The target, a bacterial 3-ketoacyl-ACP reductase: MPPALPALVDTDDATFDSLFAVNVKGSFNSMRQAATRLSQGGSVVNFSTSVIGLALPGYSVYGASKAAIETMTTIFAKELRGKNITVNAIAPGPTATALFLNGKTAETIERMSKMAALERLGTPDDIAAAVDFLAGPDSRWVNGQTLRANGGLV

The starting binder, a nanobody: QVQLVESGGGLVQAGGSLRLSCAASGFDSDNRVNGWYRQAPGKQRELVAAIAANDEIYYADFVEGRFTISRGNAKNTVYLQMNSLSVEDTAVYYCATLDVSRRRPTRFYWGQGTQVTVSS

The two are predicted to dock like this:
């Protein structure tokens, strides 16, 4: 979850272009390569965000870029009909990283940790476990879905 | 009982160096984000540097390459090496830990602070 970004009307072109180039075009390129390189039984796991569900001011462009990934995930899963390849996205909630502390007061961090029903931040291991599930053999009936891994945040 | 104890503060001339240490005890989780914050008189407490359990590191922009955060081998001690100090670095420095347990709510813990004073 990035630091708070400016309101939509205050977002400059460079910020817009960077978010879409990194998030949307990056994911598009990865999925296009997967179509040519994966064998039968492969998996694609893209990254979205649970922030979309919070509808927070300052996150409209970031959220839009991640929503684009969710849409491409669903449609690409259908386009891979017959190849036995799954395509899913994970949507993490707030996760305790060093970068997460940037631009936030201690009070804000504690408040954010209480937003999830489990009353904690996610850990990198929480997210890795969910990715391993989606990429592994136990999730073969989960396809075209976005998995929100957020402790009940949204 | 969780405790964080800072040490290594003191008076130093501009251009000098100090090494701050934070000894942590009483934690039962390996998934912590450790940080150094500072607070100058009349200002809000601000993040200086952080290190996560996977060794991901963040520095505030004002650090400008002058400080290094690290963790001891046993992960009970967090260090802040501060070089090229200037008067603007004068503040109380606090060790902080964001403890992210899978068994209980996330909580921020603070040390008592150590004074760093940089003279011109």
């Amino acid at each position: 979850m990035p630091p708070a970004l400016p309101a939509l009307v205050d977002t400059d072109d460079a910020t817009f272009d960077s978010l879409f180039a990194v998030n949307v075009k990056g994911s598009f390129n990865s999925m296009r390569q997967a179509a040519t390189r994966l064998s039968q039984g492969g998996s694609v796991v893209n990254f979205s965000t649970s922030v979309i569900g919070l509808a927070l001011p300052g996150y409209s462009v970031y959220g839009a870029s991640k929503a684009a990934i969710e849409t491409m995930t669903t449609i690409f899963a259908k386009e891979l009909r017959g190849k036995n390849i799954t395509v899913n996205a994970i949507a993490p909630g707030p996760t305790a990283t060093a970068l997460f502390l940037n631009g936030k007061t201690a009070e804000t961090i504690e408040r954010m940790s209480k937003m999830a029903a489990l009353e904690r931040l996610g850990t990198p291991d929480d997210i890795a476990a969910a990715v391993d599930f989606l990429a592994g053999p136990d999730s073969r009936w989960v396809n075209g879905q976005t998995l929100r891994a957020n402790g009940g945040l949204v | 009982q969780v405790q964080l104890v800072e040490s290594g503060g003191g008076l130093v001339q501009a251009g000098g160096s100090l090494r701050l240490s934070c000894a942590a005890s009483g934690f039962d989780s390996d998934n912590r984000v450790n940080g150094w914050y500072r607070q100058a008189p009349g200002k809000q407490r601000e993040l200086v540097a952080a290190i996560a359990a996977n060794d991901e590191i963040y520095y505030a922009d004002f650090v400008e390459g002058r400080f290094t955060i690290s963790r001891g081998n046993a992960k009970n001690t967090v260090y802040l090496q501060m070089n090229s100090l200037s008067v603007e670095d004068t503040a109380v420095y606090y060790c902080a830990t964001l403890d992210v347990s899978r068994r209980r709510p996330t909580r921020f813990y603070w040390g008592q602070g150590t004074q760093v004073t940089v003279s011109s």

The site spans two stretches of the target. One runs from Ala96 to Lys114 and offers nonpolar side chains such as Ala98, Leu101 and Ile109. The other, from Glu119 to Asp126, is rich in charges. The nanobody meets the first with its three CDR loops and part of its framework, and the second with CDR1 and CDR3. Numbering is sequential along each chain and follows no antibody scheme.

All structures and binding outcomes here are computed predictions, with nothing measured in an assay. Each round alters the template, the best design so far, and is judged against it.

## Round 1: E56M

Owing to E56M, the complex is predicted to weaken. In CDR2, Glu56 rests against target Ala98 and hydrogen-bonds to its backbone. The variant cannot be placed reliably, but methionine lacks the carboxylate, so losing that bond is a likely cause.

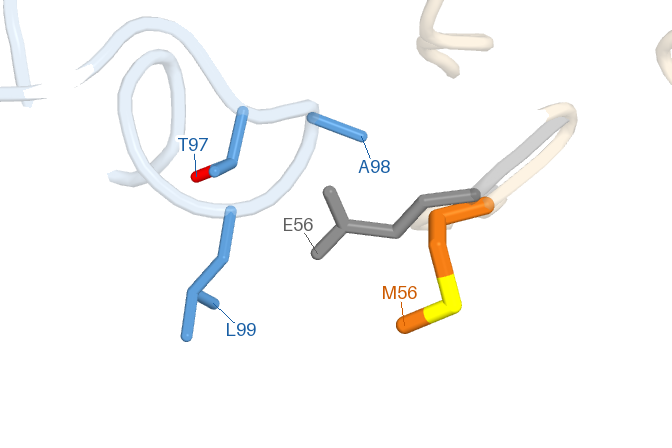
E56M beside target Thr97, Ala98 and Leu99, with the old side chain in gray, the new one in orange and target residues in blue. In every panel, a dashed line is a polar contact in that particular model; only those that persist from model to model count as bonds in the text.

## Round 2: V100I

The substitution V100I lowers predicted affinity. Val100 of CDR3 lies against target Ala96 and Thr123. Isoleucine adds just one carbon yet yields no dependable binding geometry, which suggests a closely fitted space.

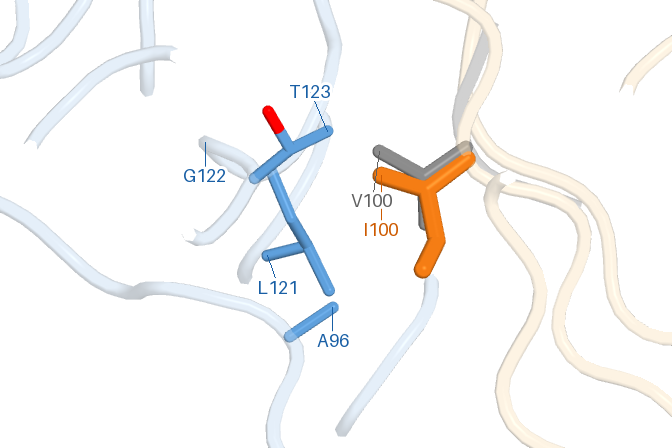
V100I with target Ala96, Leu121, Gly122 and Thr123.

## Round 3: R102N and F108W

For predicted binding, R102N and F108W together are detrimental. In CDR3, Arg102 forms a salt bridge with target Asp126, while Phe108 covers target Ala106, Ile109 and Glu110. The variant's placement is uncertain, and the lost charge cannot be separated from the larger ring.

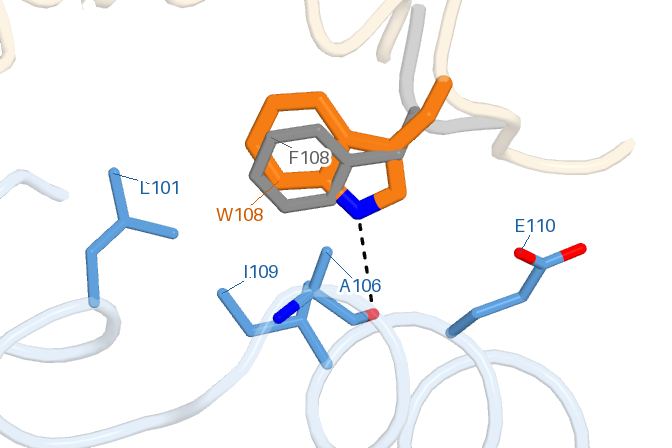
F108W with target Leu101, Ala106, Ile109 and Glu110.

## Round 4: S101G

With S101G, the modelled complex seems more tightly bound. This CDR3 position only grazes target Arg120 before and after, so contacts do not explain the gain. Glycine may let the loop bend more comfortably. S101G enters the template.

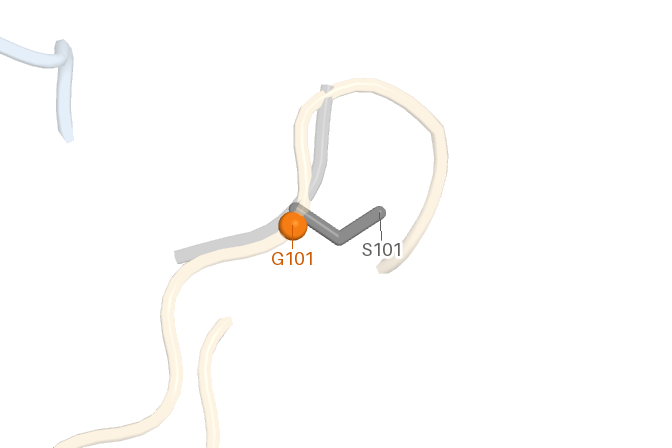
S101G, with no target residue near enough to be drawn.

## Round 5: I57L

I57L weakens the predicted complex. Either isomer at this CDR2 position merely brushes target Ala98, and binder Leu98 even gains a contact with target Leu121. The contacts leave the decline unexplained.

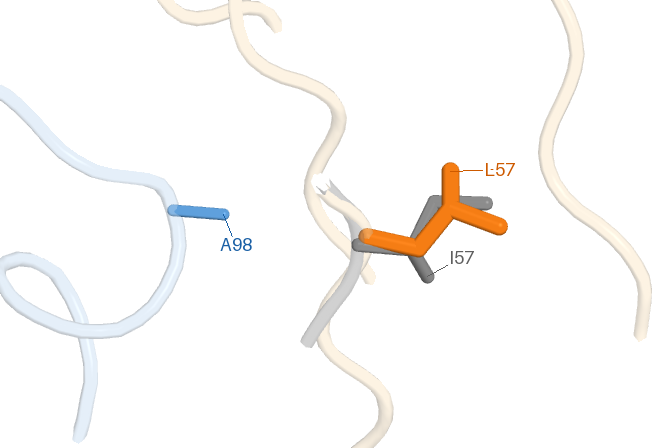
I57L with target Ala98.

## Round 6: R102Y

What R102Y does to this binder is raise its predicted affinity greatly. In the template, Arg102 pairs with target Asp126 and makes a backbone hydrogen bond to target Arg120. Tyrosine gives up both and lies against Arg120 instead. A neutral ring plausibly suits that neighbor better than a second positive charge does.

Elsewhere, binder Ala52, Asn54 and Val100 gain contacts with target Thr97, Pro124 and Arg120, respectively. Binder Val100 leaves target Ala96, and binder Phe108 stops packing against target Glu110. R102Y is carried forward.

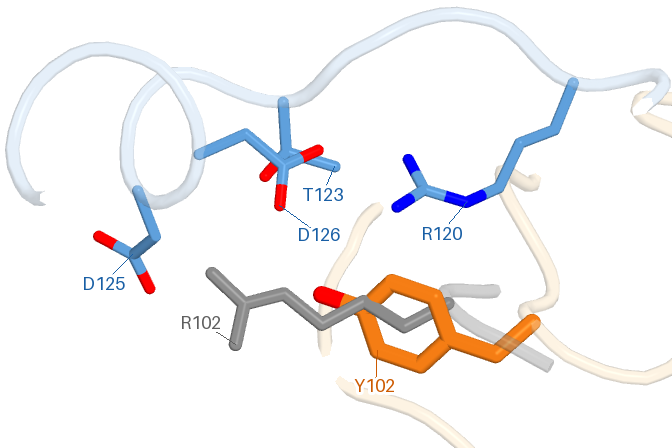
R102Y with target Arg120, Thr123, Asp125 and Asp126.

## Round 7: V100G

As far as computed binding goes, V100G is highly detrimental. Binder Val100 now touches target Arg120, Leu121 and Thr123. Glycine has no side chain to offer them, and no trustworthy arrangement emerges. Since isoleucine also falls short, the position appears to need valine's size.

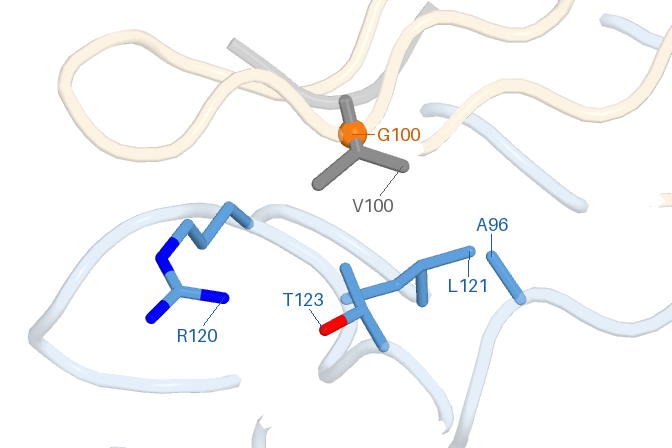
V100G with target Ala96, Arg120, Leu121 and Thr123.

## Round 8: E56W and T106V

With E56W and T106V, the modelled complex seems far more loosely bound. Binder Glu56 hydrogen-bonds to the backbone of target Ala98 and Leu99, and Thr106 of CDR3 to that of target Leu121. Both substitutions remove side-chain oxygens suited to such bonds, but the variant has no reliable structure, and neither can be blamed alone.

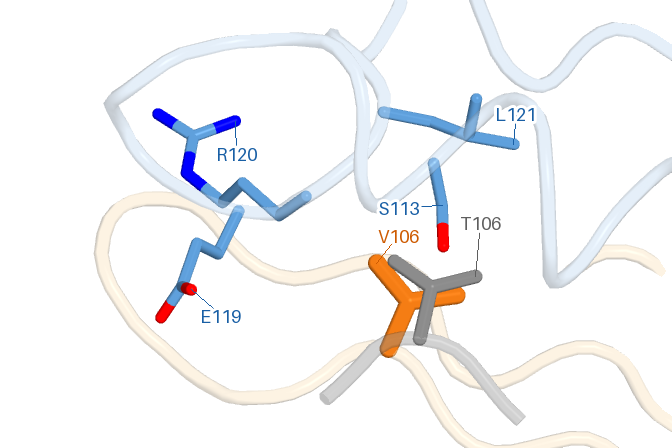
T106V, with the variant laid onto the template's pose, beside target Ser113, Glu119, Arg120 and Leu121.

## Round 9: F108Y

Owing to F108Y, the predicted complex weakens sharply. Binder Phe108 sits on a nonpolar patch of target Leu101, Ala106 and Ile109, with a backbone hydrogen bond to target Glu110. Where tyrosine would settle is unclear, but its hydroxyl may have to shed water without finding a partner.

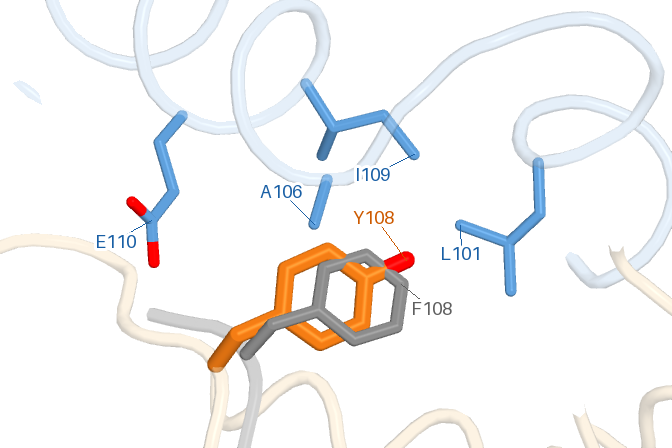
F108Y with target Leu101, Ala106, Ile109 and Glu110.

## Round 10: I51M

The effect of I51M is to lower expected affinity. Both residues at this CDR2 position hardly reach target Ala98, so the interface offers no explanation. The branched isoleucine may better support the nanobody's own fold.

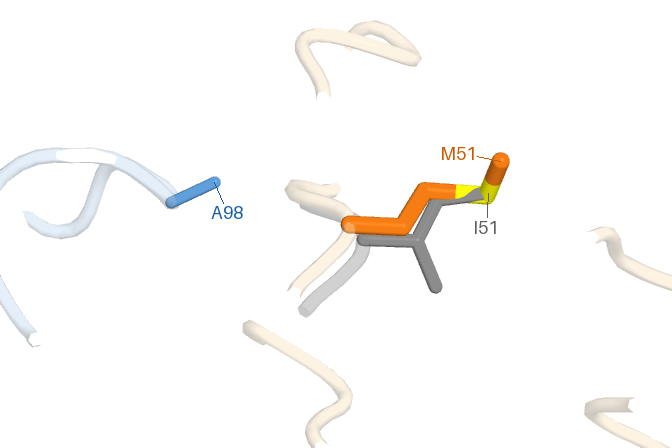
I51M with target Ala98.

## Round 11: A52L

For binding to the target, A52L is predicted to be strongly detrimental. Leucine keeps this CDR2 position's contact with target Thr97. However, binder Val33 loses target Ala96 and Thr97, and binder Leu47 loses target Leu101, as though the added bulk props the surfaces apart. A new hydrogen bond from binder Tyr102 to target Thr123 and renewed packing of binder Phe108 against target Glu110 do not compensate.

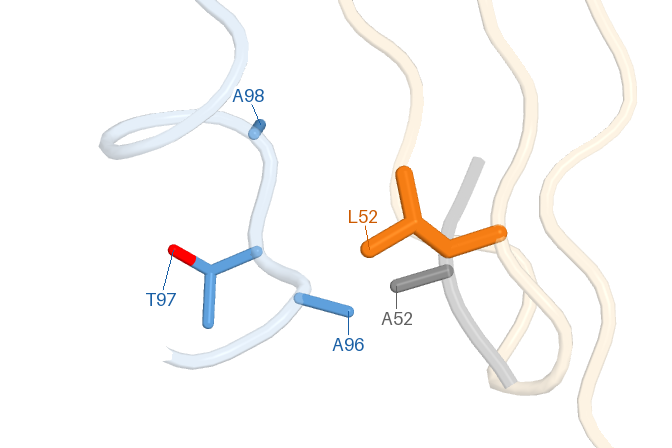
A52L with target Ala96, Thr97 and Ala98.

## Round 12: I51W and T106F

With I51W and T106F, the computed complex seems much looser. Binder Ile51 is marginal to the interface, whereas binder Thr106 fits against target Ser113 and Leu121 and hydrogen-bonds to the latter's backbone. Either large ring could be disruptive, and the variant cannot be positioned with confidence.

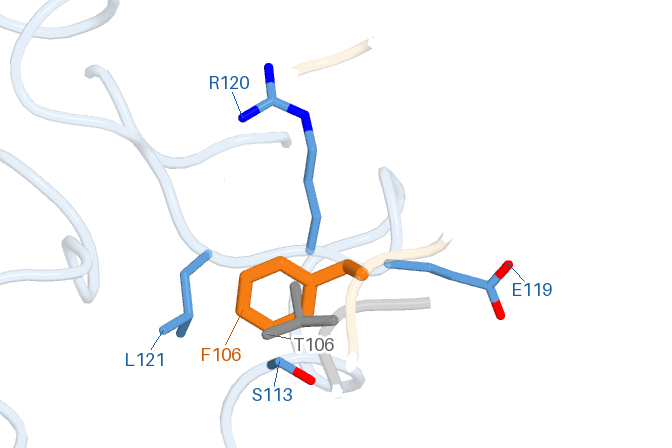
T106F with target Ser113, Glu119, Arg120 and Leu121.

## Round 13: N31F and A53D

Owing to N31F and A53D, the complex is predicted to strengthen. In CDR1, Asn31 meets only target Thr123, while phenylalanine also spans target Ala96 and Pro124. Position 53 of CDR2 makes no lasting target contact in either form.

Binder Val33 gains target Ala98, and binder Leu98 gains target Ala96 and Leu121, while the three contacts acquired elsewhere in round 6 disappear. The ring's broader nonpolar coverage is a plausible cause, though neither substitution is tested alone. Both join the template.

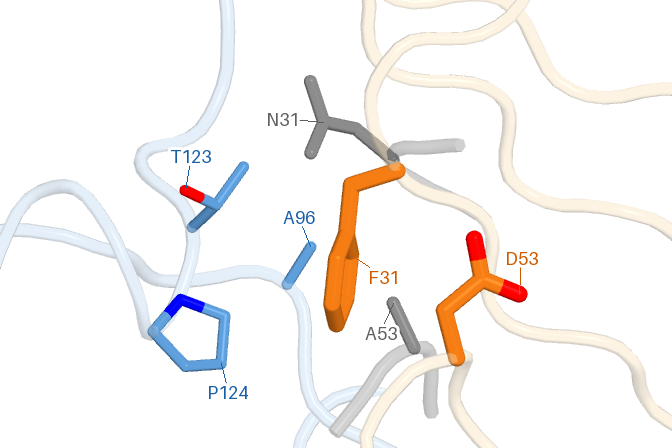
N31F and A53D with target Ala96, Thr123 and Pro124.

## Round 14: I57V

I57V leaves predicted affinity about unchanged. Valine, like isoleucine, only skims target Ala98. Both branch next to the backbone, unlike the leucine of round 5, which may matter for the shape of CDR2. The template keeps Ile57.

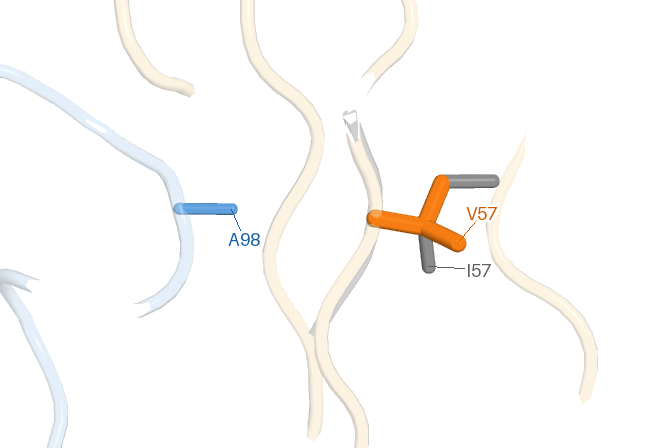
I57V with target Ala98.

## Round 15: T106V

As far as modelled binding goes, T106V alone is detrimental. Valine has nearly threonine's shape and preserves the packing against target Ser113, Arg120 and Leu121. It loses the hydrogen bond to the backbone of Leu121, along with a bond between the binder's backbone and that of target Glu119. Shape without the hydroxyl appears insufficient.

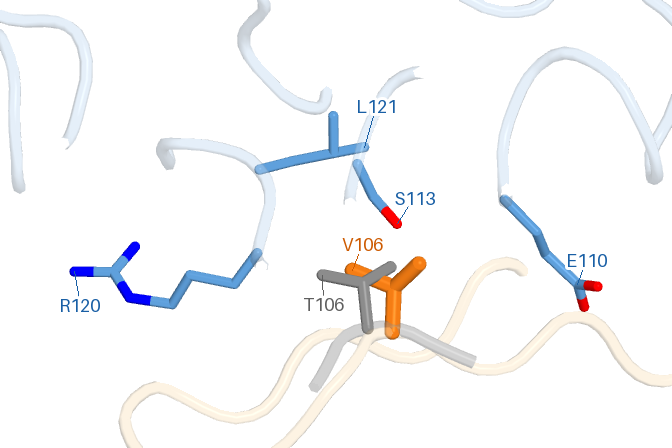
T106V with target Glu110, Ser113, Arg120 and Leu121.

## Round 16: T106N

With T106N, the predicted complex seems more loosely bound. Asparagine keeps the hydrogen bonds to target Glu119 and Leu121 and adds one to Ser113, but no longer packs against Ser113 or Leu121. Binder Leu98 and Phe108 also lose their packing with target Ile109 and Glu110, respectively. The position seems to need compact shape and hydrogen bonding together, as threonine provides.

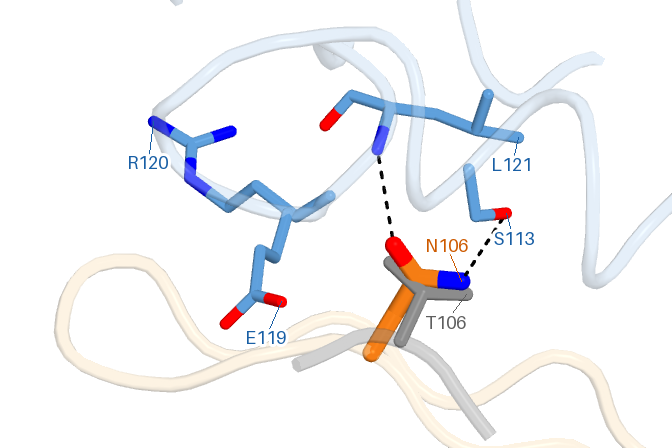
T106N with target Ser113, Glu119, Arg120 and Leu121.

## What the target favors

The best design of the series is the template from round 13. It carries N31F, A53D, S101G and R102Y and is predicted to bind far better than the start, through a confidently modelled interface.

Its sequence: QVQLVESGGGLVQAGGSLRLSCAASGFDSDFRVNGWYRQAPGKQRELVAAIADNDEIYYADFVEGRFTISRGNAKNTVYLQMNSLSVEDTAVYYCATLDVGYRRPTRFYWGQGTQVTVSS

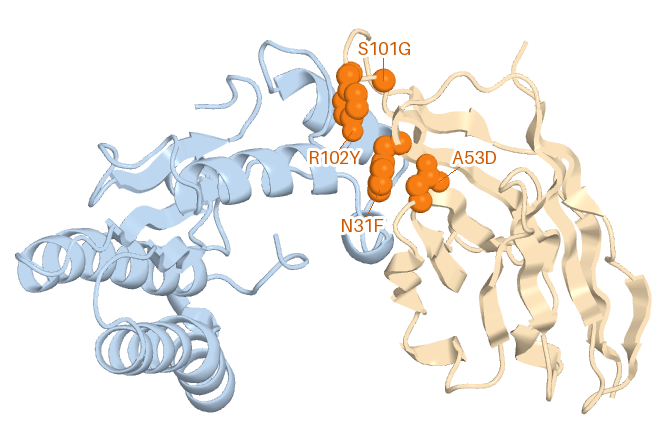
The whole final complex, with the target in pale blue, the binder in pale orange and side chains that differ from the start as orange spheres.

Along the target's first stretch, the predictions favor closely fitted nonpolar surfaces. Binder Val33, Leu47, Ala50, Tyr58 and Leu98 cover the target from Ala96 to Asn102, while binder Phe108 and Trp110 lie on the helix bearing Ala106. Two polar binder residues anchor this packing to the target's backbone: glutamate at 56 and threonine at 106.

Toward the charged stretch, the predictions favor a neutral aromatic at binder position 102, against target Arg120, preceded by valine at 100 and glycine at 101. They also favor phenylalanine at 31, tested only alongside aspartate at 53.

They disfavor extra bulk at binder position 52, a larger or smaller residue at 100, a hydroxyl on the ring at 108, and replacement of either polar anchor. Even positions 51 and 57, which scarcely meet the target, fare best with side chains that branch next to the backbone.